The target is a cyclophilin-like domain-containing protein from Candidatus Lokiarchaeota, or possibly one domain of it. Its site consists mostly of loops, where acidic side chains lie among tyrosines, together with a short, largely hydrophobic helical stretch.

Target sequence: MLEVIKIKRVNFDISLPIKGMQKGKKYKVELNDDATFLEALAMVDKQELENPQGSLFPINEGYIHNYLQLFVNLEDNYIYDDVGIYAYGPDENGLMRKFNPIRDNVEFNVYPDSVIQLQPDVGC

The binder is an antibody Fv, which starts as: VH: QVQLVQSGAEVKKPGASVKVSCKASGYTFTSYWIHWVRQAPGQGLEWMGWINPKDGITNYAQKVQGRVTMTADTSTSTAYMDLRSLRSDDTAVYYCARLSVKRNGSVWGQGTTVTVSS VL: DIVMTQTPLSLSVTPGQPASISCKSSQSLVTLVGAIRLQWYLQKPGQPPQLLIYERSVRYSGVPDRFSGSGSGTDFTLKISRVEAEDVGIYYCMQDVLLIYTFGQGTKVEIK

Modelled complex:
């Protein structure tokens, strides 16, 4: 019974508050079912690094303007206080729900086919 | 009690190398980055770089890039900063520090004086 | 590189009076996603620096509420509402945009 490493598909929809870029960009990533949020976002960065025509902005190898560095304090592993995040997707019963993938599951346990939206917190 | 304890003062000649140690205690060494910051006599603070002890990844200030190597020994919970090709303007107090802003993360070593003179 | 410029470089304050320190950066410290990358440190005489404020306005654990930070873009201010004797030392602003860390040149605060 070694055959199946459980894989989940997660969708990212990343919006930036930059003139002409607020529509965001969508990504599909395949993850081990125990992958953390930071690992998932790193896979999005890997796709951007491997696809220069798809970048929203100039990318140096893992340094400037990648999503992980923009949204996450890498030293303390938290989403910056002024940045909003939520996920939208089916729960264990198949009902579509909105949740914070960090706060609601510390180790990032997002259900398959969830959509994770990253955007600055423009509200309160 | 969280502590960073550094090695003692050093006197070196131009062209030599120095290796400063920073022994961590009271916390999980691999959970926090270690930064190196120096302060020349009568001057402000100058960041030199950081190391993540968990995976050994480093990032160095451009001014010292190519002359500095930062390492971490997880078996002894000790970080090291090796500065090569010393010049007189490398004379400074060298600090190791955690610059984390959460998890009670801000901790500084006592400093190590390095004097470079002919 | 981002240059951090503090004013004034030296400040003498009567005990119990307010103090204000300015820090200007050569580039915005507010990232594309709104994260604010400015910290304030105090180096008391004969001691290593200590963190006062991170992300512009959040007080570090154990820091008194007489310390506050404000500002946006490239212009930031640290205020001490009532200076006490233990507040003497050199204050530094610091930025960490792109995991590259830069300190201001420092502001020495003394009691009159």
């Amino acid at each position: 019974m070694l055959e199946v490493i459980k894989i989940k598909r997660v969708n990212f929809d990343i919006s930036l508050p930059i003139k002409g870029m607020q529509k965001g960009k969508k990504y599909k990533v395949e993850l081990n079912d125990d992958a953390t949020f930071l690992e998932a976002l790193a896979m999005v960065d890997k796709q951007e690094l491997e696809n220069p025509q798809g970048s929203l902005f100039p990318i140096n190898e893992g340094y400037i303007h990648n999503y992980l560095q923009l949204f996450v304090n890498l030293e303390d592993n938290y989403i910056y206080d002024d940045v909003g995040i939520y996920a939208y997707g089916p729960d264990e019963n198949g009902l579509m729900r909105k949740f914070n993938p960090i706060r609601d599951n510390v180790e990032f346990n997002v259900y398959p086919d969830s959509v994770i939206q990253l955007q600055p917190d423009v509200g309160c | 009690q969280v502590q960073l304890v550094q090695s003692g003062a050093e006197v070196k000649k131009p062209g030599a190398s120095v290796k400063v140690s920073c022994k961590a205690s009271g916390y999980t060494f691999t959970s926090y980055w270690i930064h190196w910051v120096r302060q020349a006599p009568g001057q402000g603070l100058e960041w030199m770089g950081w190391i993540n002890p968990k995976d050994g990844i480093t990032n160095y200030a451009q001014k010292v890039q190519g002359r500095v190597t930062m390492t971490a020994d997880t078996s002894t919970s000790t970080a090291y900063m090796d500065l090569r090709s010393l010049r007189s303007d490398d004379t400074a107090v060298y600090y190791c520090a955690r610059l984390s802003v959460k998890r009670n993360g801000s901790v500084w070593g006592q400093g190590t004086t390095v004097t470079v003179s002919s | 590189d981002i240059v951090m410029t503090q004013t004034p470089l030296s400040l003498s304050v009567t005990p119990g009076q307010p103090a204000s320190i300015s820090c200007k950066s050569s580039q915005s410290l507010v990232t594309l996603v709104g994260a604010i990358r400015l910290q304030w440190y105090l180096q008391k005489p004969g001691q290593p620096p200590q963190l006062l404020i991170y992300e512009r306005s959040v007080r570090y654990s154990g820091v008194p509420d007489r310390f506050s930070g404000s500002g946006s873009g490239t212009d930031f201010t640290l205020k001490i509402s009532r200076v006490e004797a233990e507040d003497v030392g050199i204050y530094y602003c610091m930025q960490d945009v792109l995991l590259i860390y830069t300190f201001g040149q420092g502001t020495k605060v003394e009691i009159k």

Every structure and binding effect described here is a computational prediction, not a measurement. Binder residues are labelled VH or VL and numbered sequentially along each chain; residues without a chain label are the target's. Each mutant is made from the best design so far, the incumbent, and compared with it.

## Mutant 1: VH 101 and 102

In CDR-H3, VH Val101 changes to His and VH Lys102 to Met. Both original residues touch Tyr78 and make backbone hydrogen bonds to Asp76, and the lysine pairs with Asp81. The mutant is predicted to lose affinity and is set aside. No reliable pose emerges, so the lost charge is only a possible cause.

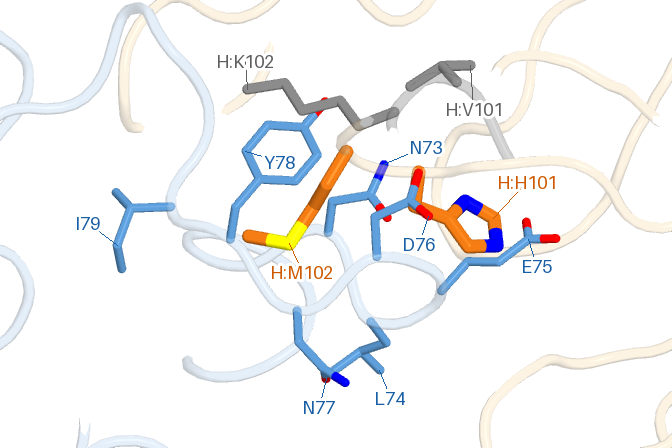
VH Val101 to His and Lys102 to Met, overlaid on the earlier pose near Asp76 and Tyr78, with old side chains gray, new ones orange and target residues blue. Each close-up shows one of several predicted models, with close polar atoms joined by dashes; a bond that most other predictions lack is treated as absent in the text.

## Mutant 2: VH 33

VH Trp33 to Leu replaces a CDR-H1 ring that rests against Leu74 and Glu75. Predicted affinity goes down, and the tryptophan stays. The complex cannot be modelled with confidence, but leucine probably covers less of this surface than the broad indole.

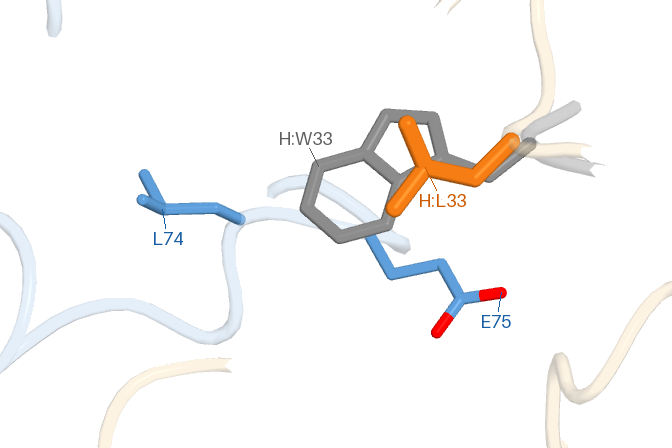
VH Trp33 to Leu, overlaid on the earlier pose beside Leu74 and Glu75.

## Mutant 3: VH 101

VH Val101, which contacts Tyr78 and makes a backbone hydrogen bond to Asp76, changes to Lys. Placed in the incumbent, the change shifts predicted binding very favorably and is carried forward. The lysine keeps the backbone bond and forms a salt bridge with Glu75, although VH Lys102 loses its own bond to Asp76. A long, positive side chain appears to suit this acidic loop.

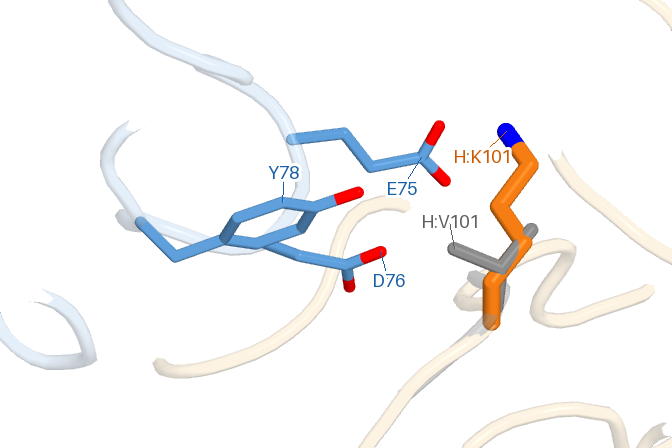
VH Val101 to Lys, with Glu75, Asp76 and Tyr78.

## Mutant 4: VH 102

VH Lys102, now touching only Tyr78, changes to Arg. The mutant is expected to gain affinity and becomes the incumbent. Arginine stays against Tyr78 and restores both the backbone bond to Asp76 and the salt bridge with Asp81, while VH Arg103 settles against Asp76. The flat guanidinium group may be better shaped to meet a ring and a carboxylate at once.

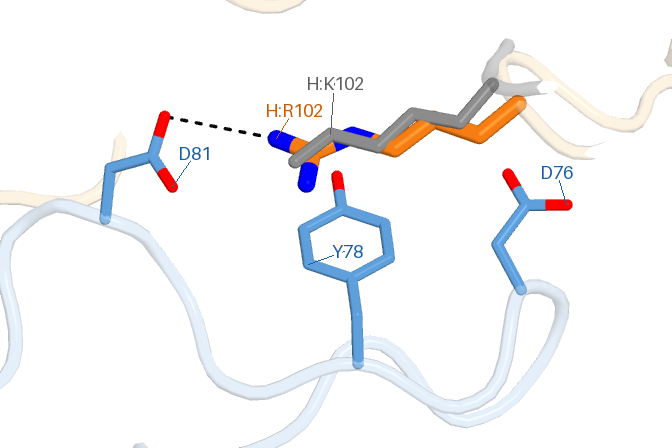
VH Lys102 to Arg, with Asp76, Tyr78 and Asp81.

## Mutant 5: VL 34 and 99

VL Gly34 in CDR-L1, which grazes Asp82, changes to Thr, and VL Leu99 in CDR-L3, which lies against Gln69, to Tyr. Computed affinity falls sharply, and neither is kept. The tyrosine adds hydrogen bonds to the backbone of Val72 and Leu74, while the threonine makes little contact. However, VH Lys54 loses a salt bridge with Glu107, and VH Arg103 loses contacts with Glu75 and Asp76. Added bulk at either position may unsettle the VH side of the interface.

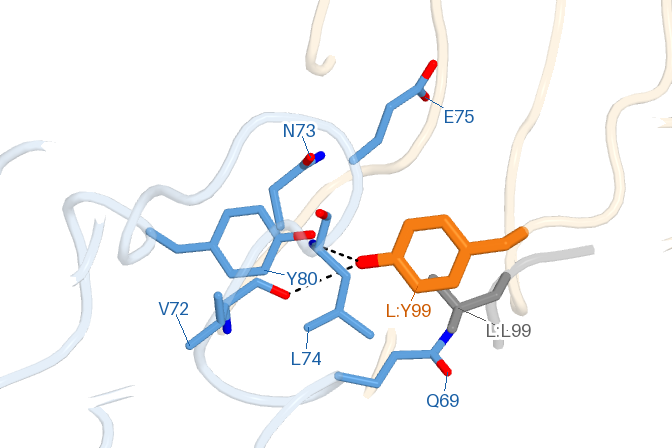
VL Leu99 to Tyr, with Gln69, Val72 and Leu74.

## Mutant 6: VH 101

VH Lys101 to Asp reverses the charge of the residue that pairs with Glu75 and bonds to Asp76. In the incumbent, this shifts predicted binding very unfavorably, so lysine remains. There is no dependable pose, but repulsion from those two acids would fit the order of lysine above valine and aspartate far below lysine.

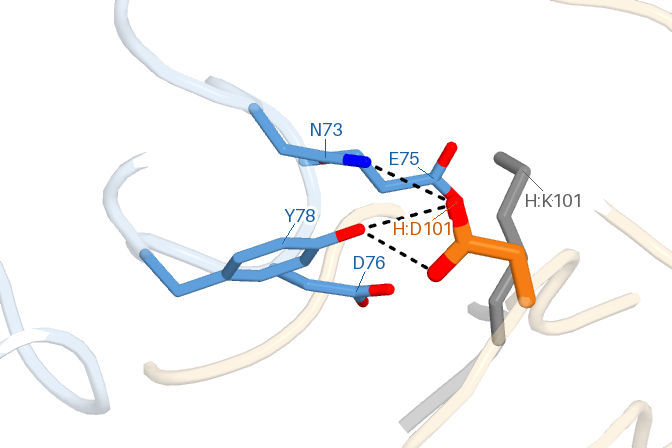
VH Lys101 to Asp, with Glu75 and Asp76.

## Mutant 7: VL 35 and 97

VL Ala35 in CDR-L1, which touches Tyr80, changes to Asn, and VL Val97 in CDR-L3, which has no steady target contact, to Leu. The mutant is predicted to gain affinity, and both changes are carried forward. Asparagine keeps Tyr80 and hydrogen-bonds to Asp82, and VL Val33 reaches Pro120, although VH Lys101 loses its salt bridge. The leucine still makes no steady contact, so asparagine is the likelier contributor, but this mutant cannot separate them.

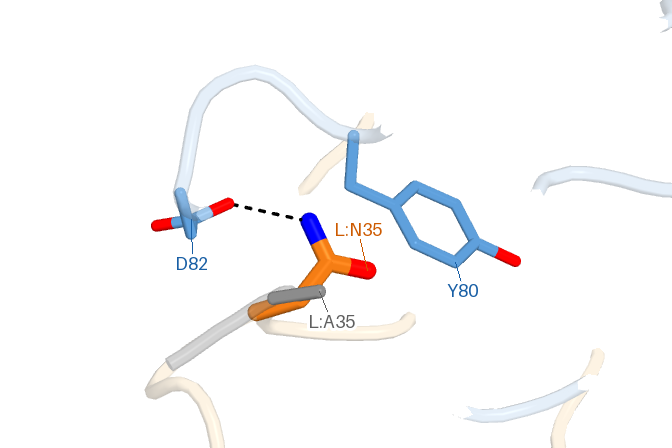
VL Ala35 to Asn, with Tyr80 and Asp82.

## Mutant 8: VH 33 and VL 27

VH Trp33, lying against Leu74 and Glu75, changes to Arg, and VL Gln27, which brushes Tyr63 from CDR-L1, to Phe. Predicted affinity drops steeply, and the incumbent stands. No trustworthy pose is available and either change could be responsible, though mutant 2 casts suspicion on the loss of the indole.

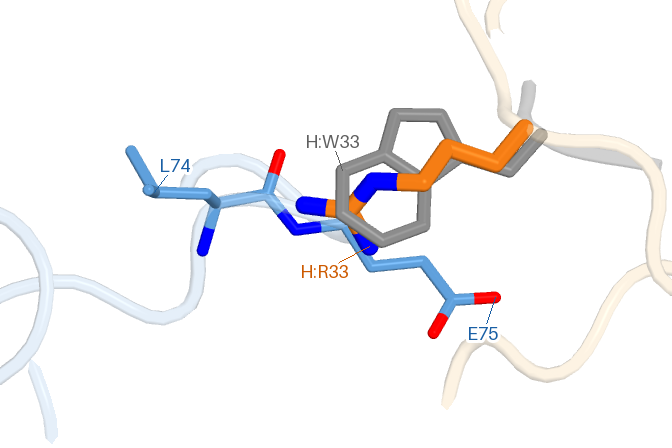
VH Trp33 to Arg, overlaid on the earlier pose beside Leu74 and Glu75.

## Mutant 9: VL 98

VL Leu98 to Tyr alters a CDR-L3 residue that rests on Tyr63 and His65. The change leaves predicted binding about where it was and is not adopted. Tyrosine keeps both contacts and adds a hydrogen bond to the backbone of Tyr63, which perhaps only repays the cost of displacing water.

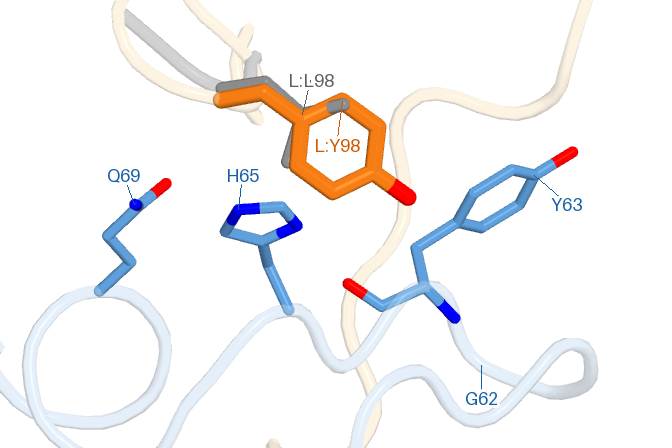
VL Leu98 to Tyr, with Tyr63 and His65.

## Mutant 10: VL 35

VL Asn35, which touches Tyr80 and hydrogen-bonds to Asp82, changes to Leu. The mutant is expected to lose much affinity and is dropped. Leucine retains Tyr80 but not Asp82, and VL Arg37 no longer lies against Tyr80. Since leucine and asparagine are similar in size, the polar amide seems to be what matters.

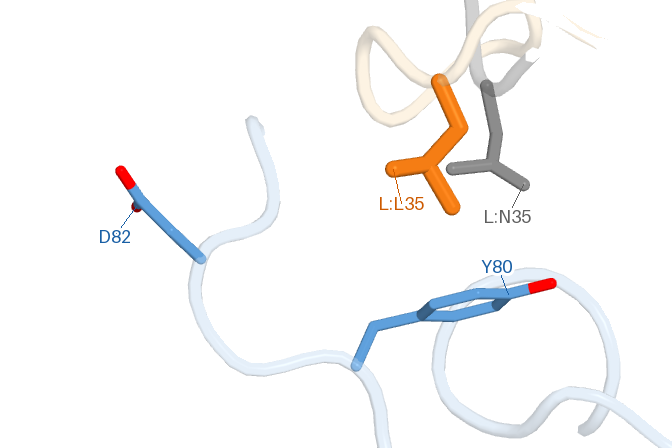
VL Asn35 to Leu, with Tyr80 and Asp82.

## Mutant 11: VH 102 and VL 37

VH Arg102, the partner of Tyr78 and Asp81, changes to Met, and VL Arg37 in CDR-L1, which touches and hydrogen-bonds to Tyr80, to His. Computed affinity is far down, so both arginines stay. Methionine contacts Asp76 and Tyr78 but cannot form a salt bridge, histidine scarcely reaches Tyr80, and VL Asn35 lets go of Asp82. These losses plausibly add up, but each change's share is unknown.

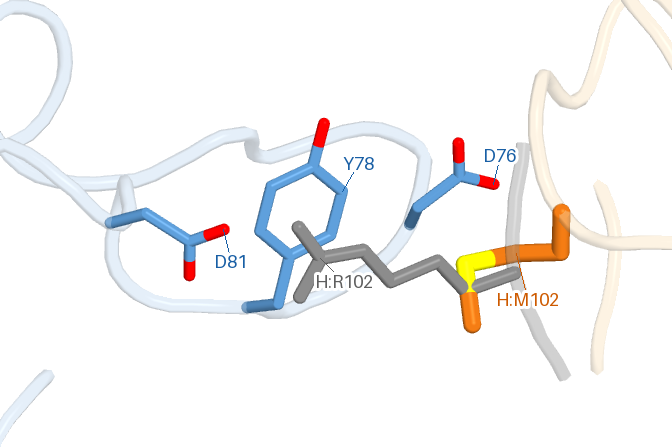
VH Arg102 to Met, with Asp76, Tyr78 and Asp81.

## Mutant 12: VH 101 and VL 35

VH Lys101 to Val and VL Asn35 to Ala restore the starting residues at positions that bond to Asp76 and Asp82, respectively. Together they shift predicted binding very unfavorably and are rejected. Valine keeps the backbone bond, but alanine touches only Tyr80. VH Lys54 also parts from Glu107, and VL Leu32 from Ile18 and Leu70. Mutants 3 and 10 suggest that both changes could contribute.

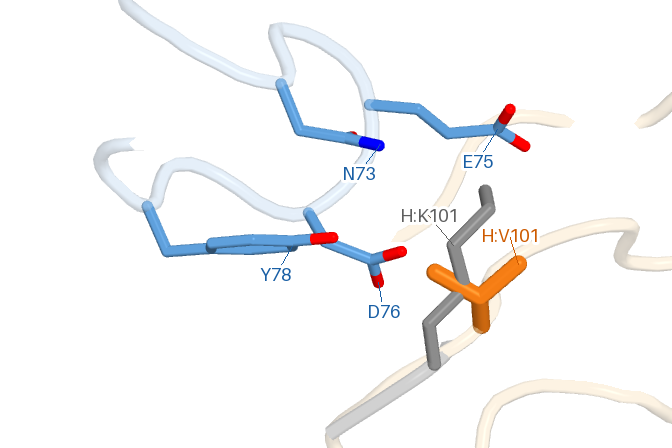
VH Lys101 to Val, with Glu75, Asp76 and Tyr78.

## Mutant 13: VL 31

VL Thr31, a CDR-L1 residue in faint contact with Leu70, changes to Arg. The mutant is predicted to lose affinity, and threonine is retained. Arginine pairs with Asp82, touches Tyr80 and bonds to the backbone of Leu70, and its neighbors gain backbone bonds to Asp82. Yet VL Leu32 leaves Ile18 and Leu70 for Pro120, and VH His35 loses packing against Glu75. The new polar contacts may be worth less than the packing they displace.

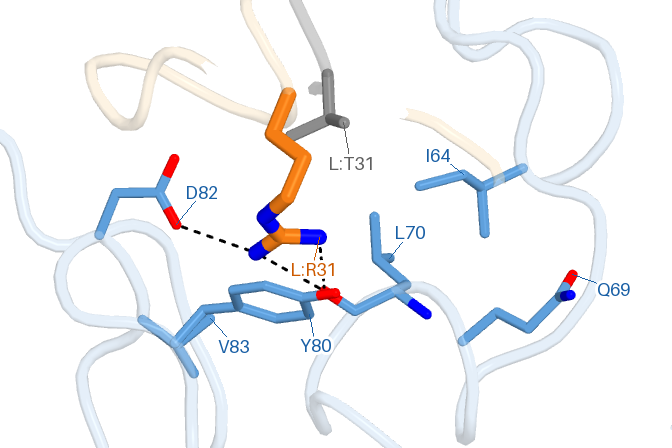
VL Thr31 to Arg, with Leu70, Tyr80 and Asp82.

## Mutant 14: VH 100

VH Ser100 to Gly removes a CDR-H3 hydroxyl that hydrogen-bonds to Asp76. Predicted affinity falls a long way, and serine stays. Glycine only skims Glu75 and Asp76, the pose shifts, and VL Asn35 loses its bond to Asp82, although VH Arg102 gains a backbone bond to Asp76. Serine probably anchors a loop that glycine leaves too flexible.

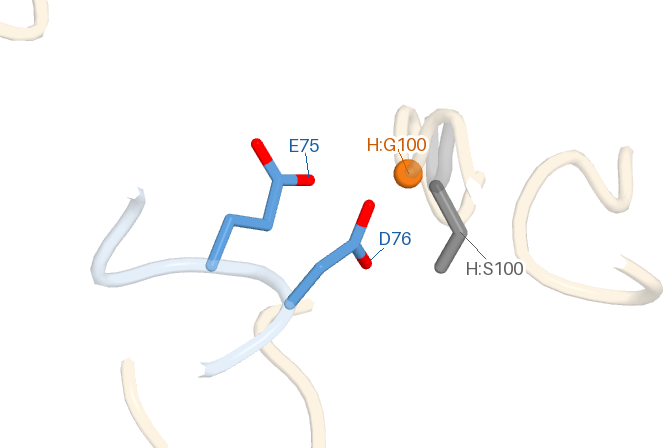
VH Ser100 to Gly beside Glu75 and Asp76, with the old binder overlaid on the new pose.

## Mutant 15: VL 98

VL Leu98, in contact with Tyr63 and His65, changes to Gln. Placed in the incumbent, this leaves modelled binding essentially unchanged, and leucine is kept. Glutamine trades those contacts for a hydrogen bond to the backbone of Gly62. With three dissimilar side chains faring alike, the position appears tolerant.

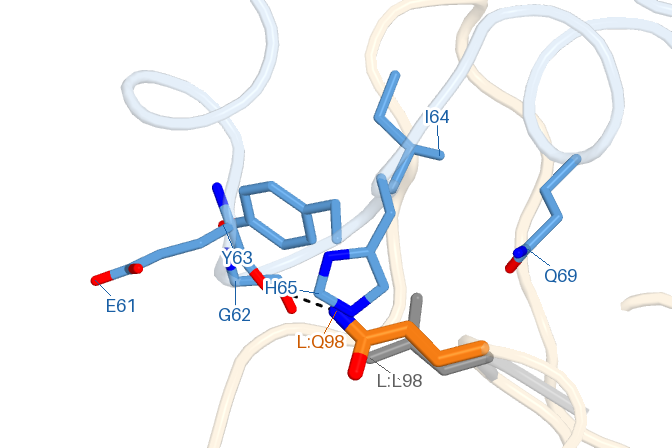
VL Leu98 to Gln, with Gly62, Tyr63 and His65.

## Mutant 16: VH 99 and 102

In CDR-H3, VH Leu99, which hardly meets Glu75, changes to Tyr, and VH Arg102, which engages Tyr78 and Asp81, to Thr. The mutant is predicted to lose a great deal of affinity and is discarded. Its pose is uncertain; the missing charge, crowding by the new ring, or both may be responsible.

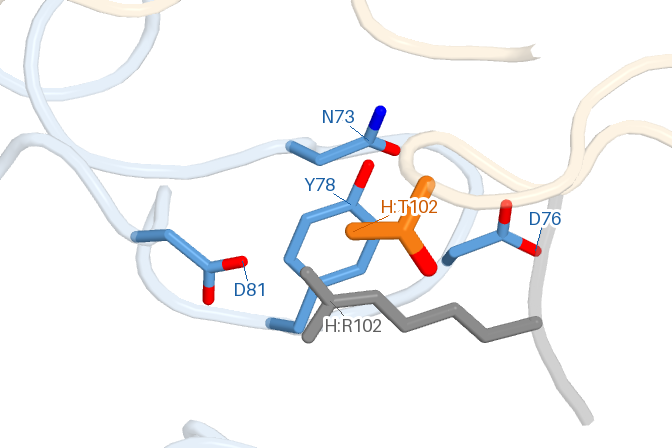
VH Arg102 to Thr, overlaid on the earlier pose near Tyr78 and Asp81.

## Mutant 17: VH 35

VH His35 in CDR-H1, which touches and hydrogen-bonds to Glu75, changes to Arg. Computed affinity is sharply down, and histidine remains. No convincing pose is found. Although its charge complements Glu75, arginine may be too long for the space that histidine fills.

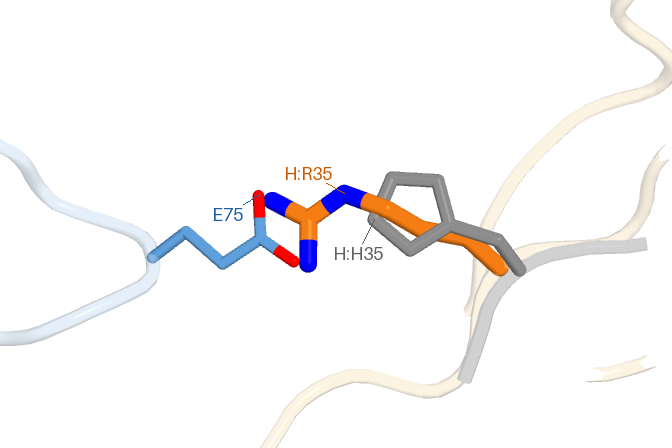
VH His35 to Arg, overlaid on the earlier pose beside Glu75.

## What the predictions favor

The best design is mutant 7, which carries VH Val101 to Lys, VH Lys102 to Arg, VL Ala35 to Asn and VL Val97 to Leu. Its interface is modelled with confidence, and its predicted binding is far better than that of the start.

Its sequence is: VH: QVQLVQSGAEVKKPGASVKVSCKASGYTFTSYWIHWVRQAPGQGLEWMGWINPKDGITNYAQKVQGRVTMTADTSTSTAYMDLRSLRSDDTAVYYCARLSKRRNGSVWGQGTTVTVSS VL: DIVMTQTPLSLSVTPGQPASISCKSSQSLVTLVGNIRLQWYLQKPGQPPQLLIYERSVRYSGVPDRFSGSGSGTDFTLKISRVEAEDVGIYYCMQDLLLIYTFGQGTKVEIK

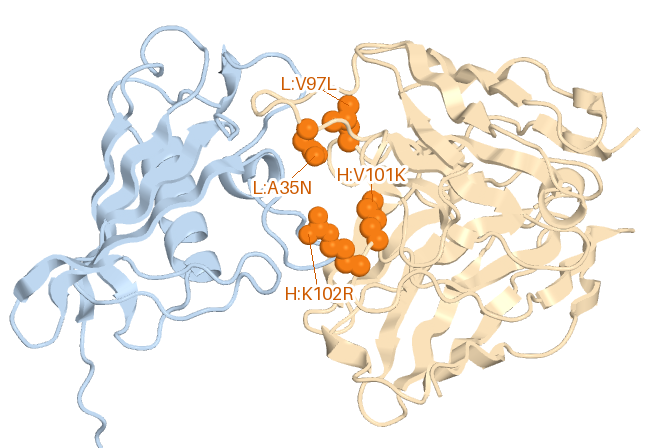
The whole final complex, with the target pale blue, the binder pale orange and side chains that differ from the start as orange spheres.

The predictions favor a positive CDR-H3 facing Glu75, Asp76 and Asp81, with lysine at VH 101, arginine at VH 102 and the small hydroxyl of VH Ser100. They also favor a broad ring at VH 33 over Leu74, histidine at VH 35 beside Glu75, and an amide at VL 35 for Asp82.

Other modelled contacts are not tested singly. VH Arg103 pairs with Asp76, VH Lys54 with Glu107 and VL Arg37 with Tyr80, while VL Leu32 and VL Val33 cover the hydrophobic patch around Leu70. VL 98 accepts some variety.

The predictions disfavor an acid at VH 101, a hydrophobic replacement at VL 35, glycine at VH 100, and arginine introduced merely because an acid is near. A new hydrogen bond or salt bridge has to be weighed against the contacts it disturbs elsewhere.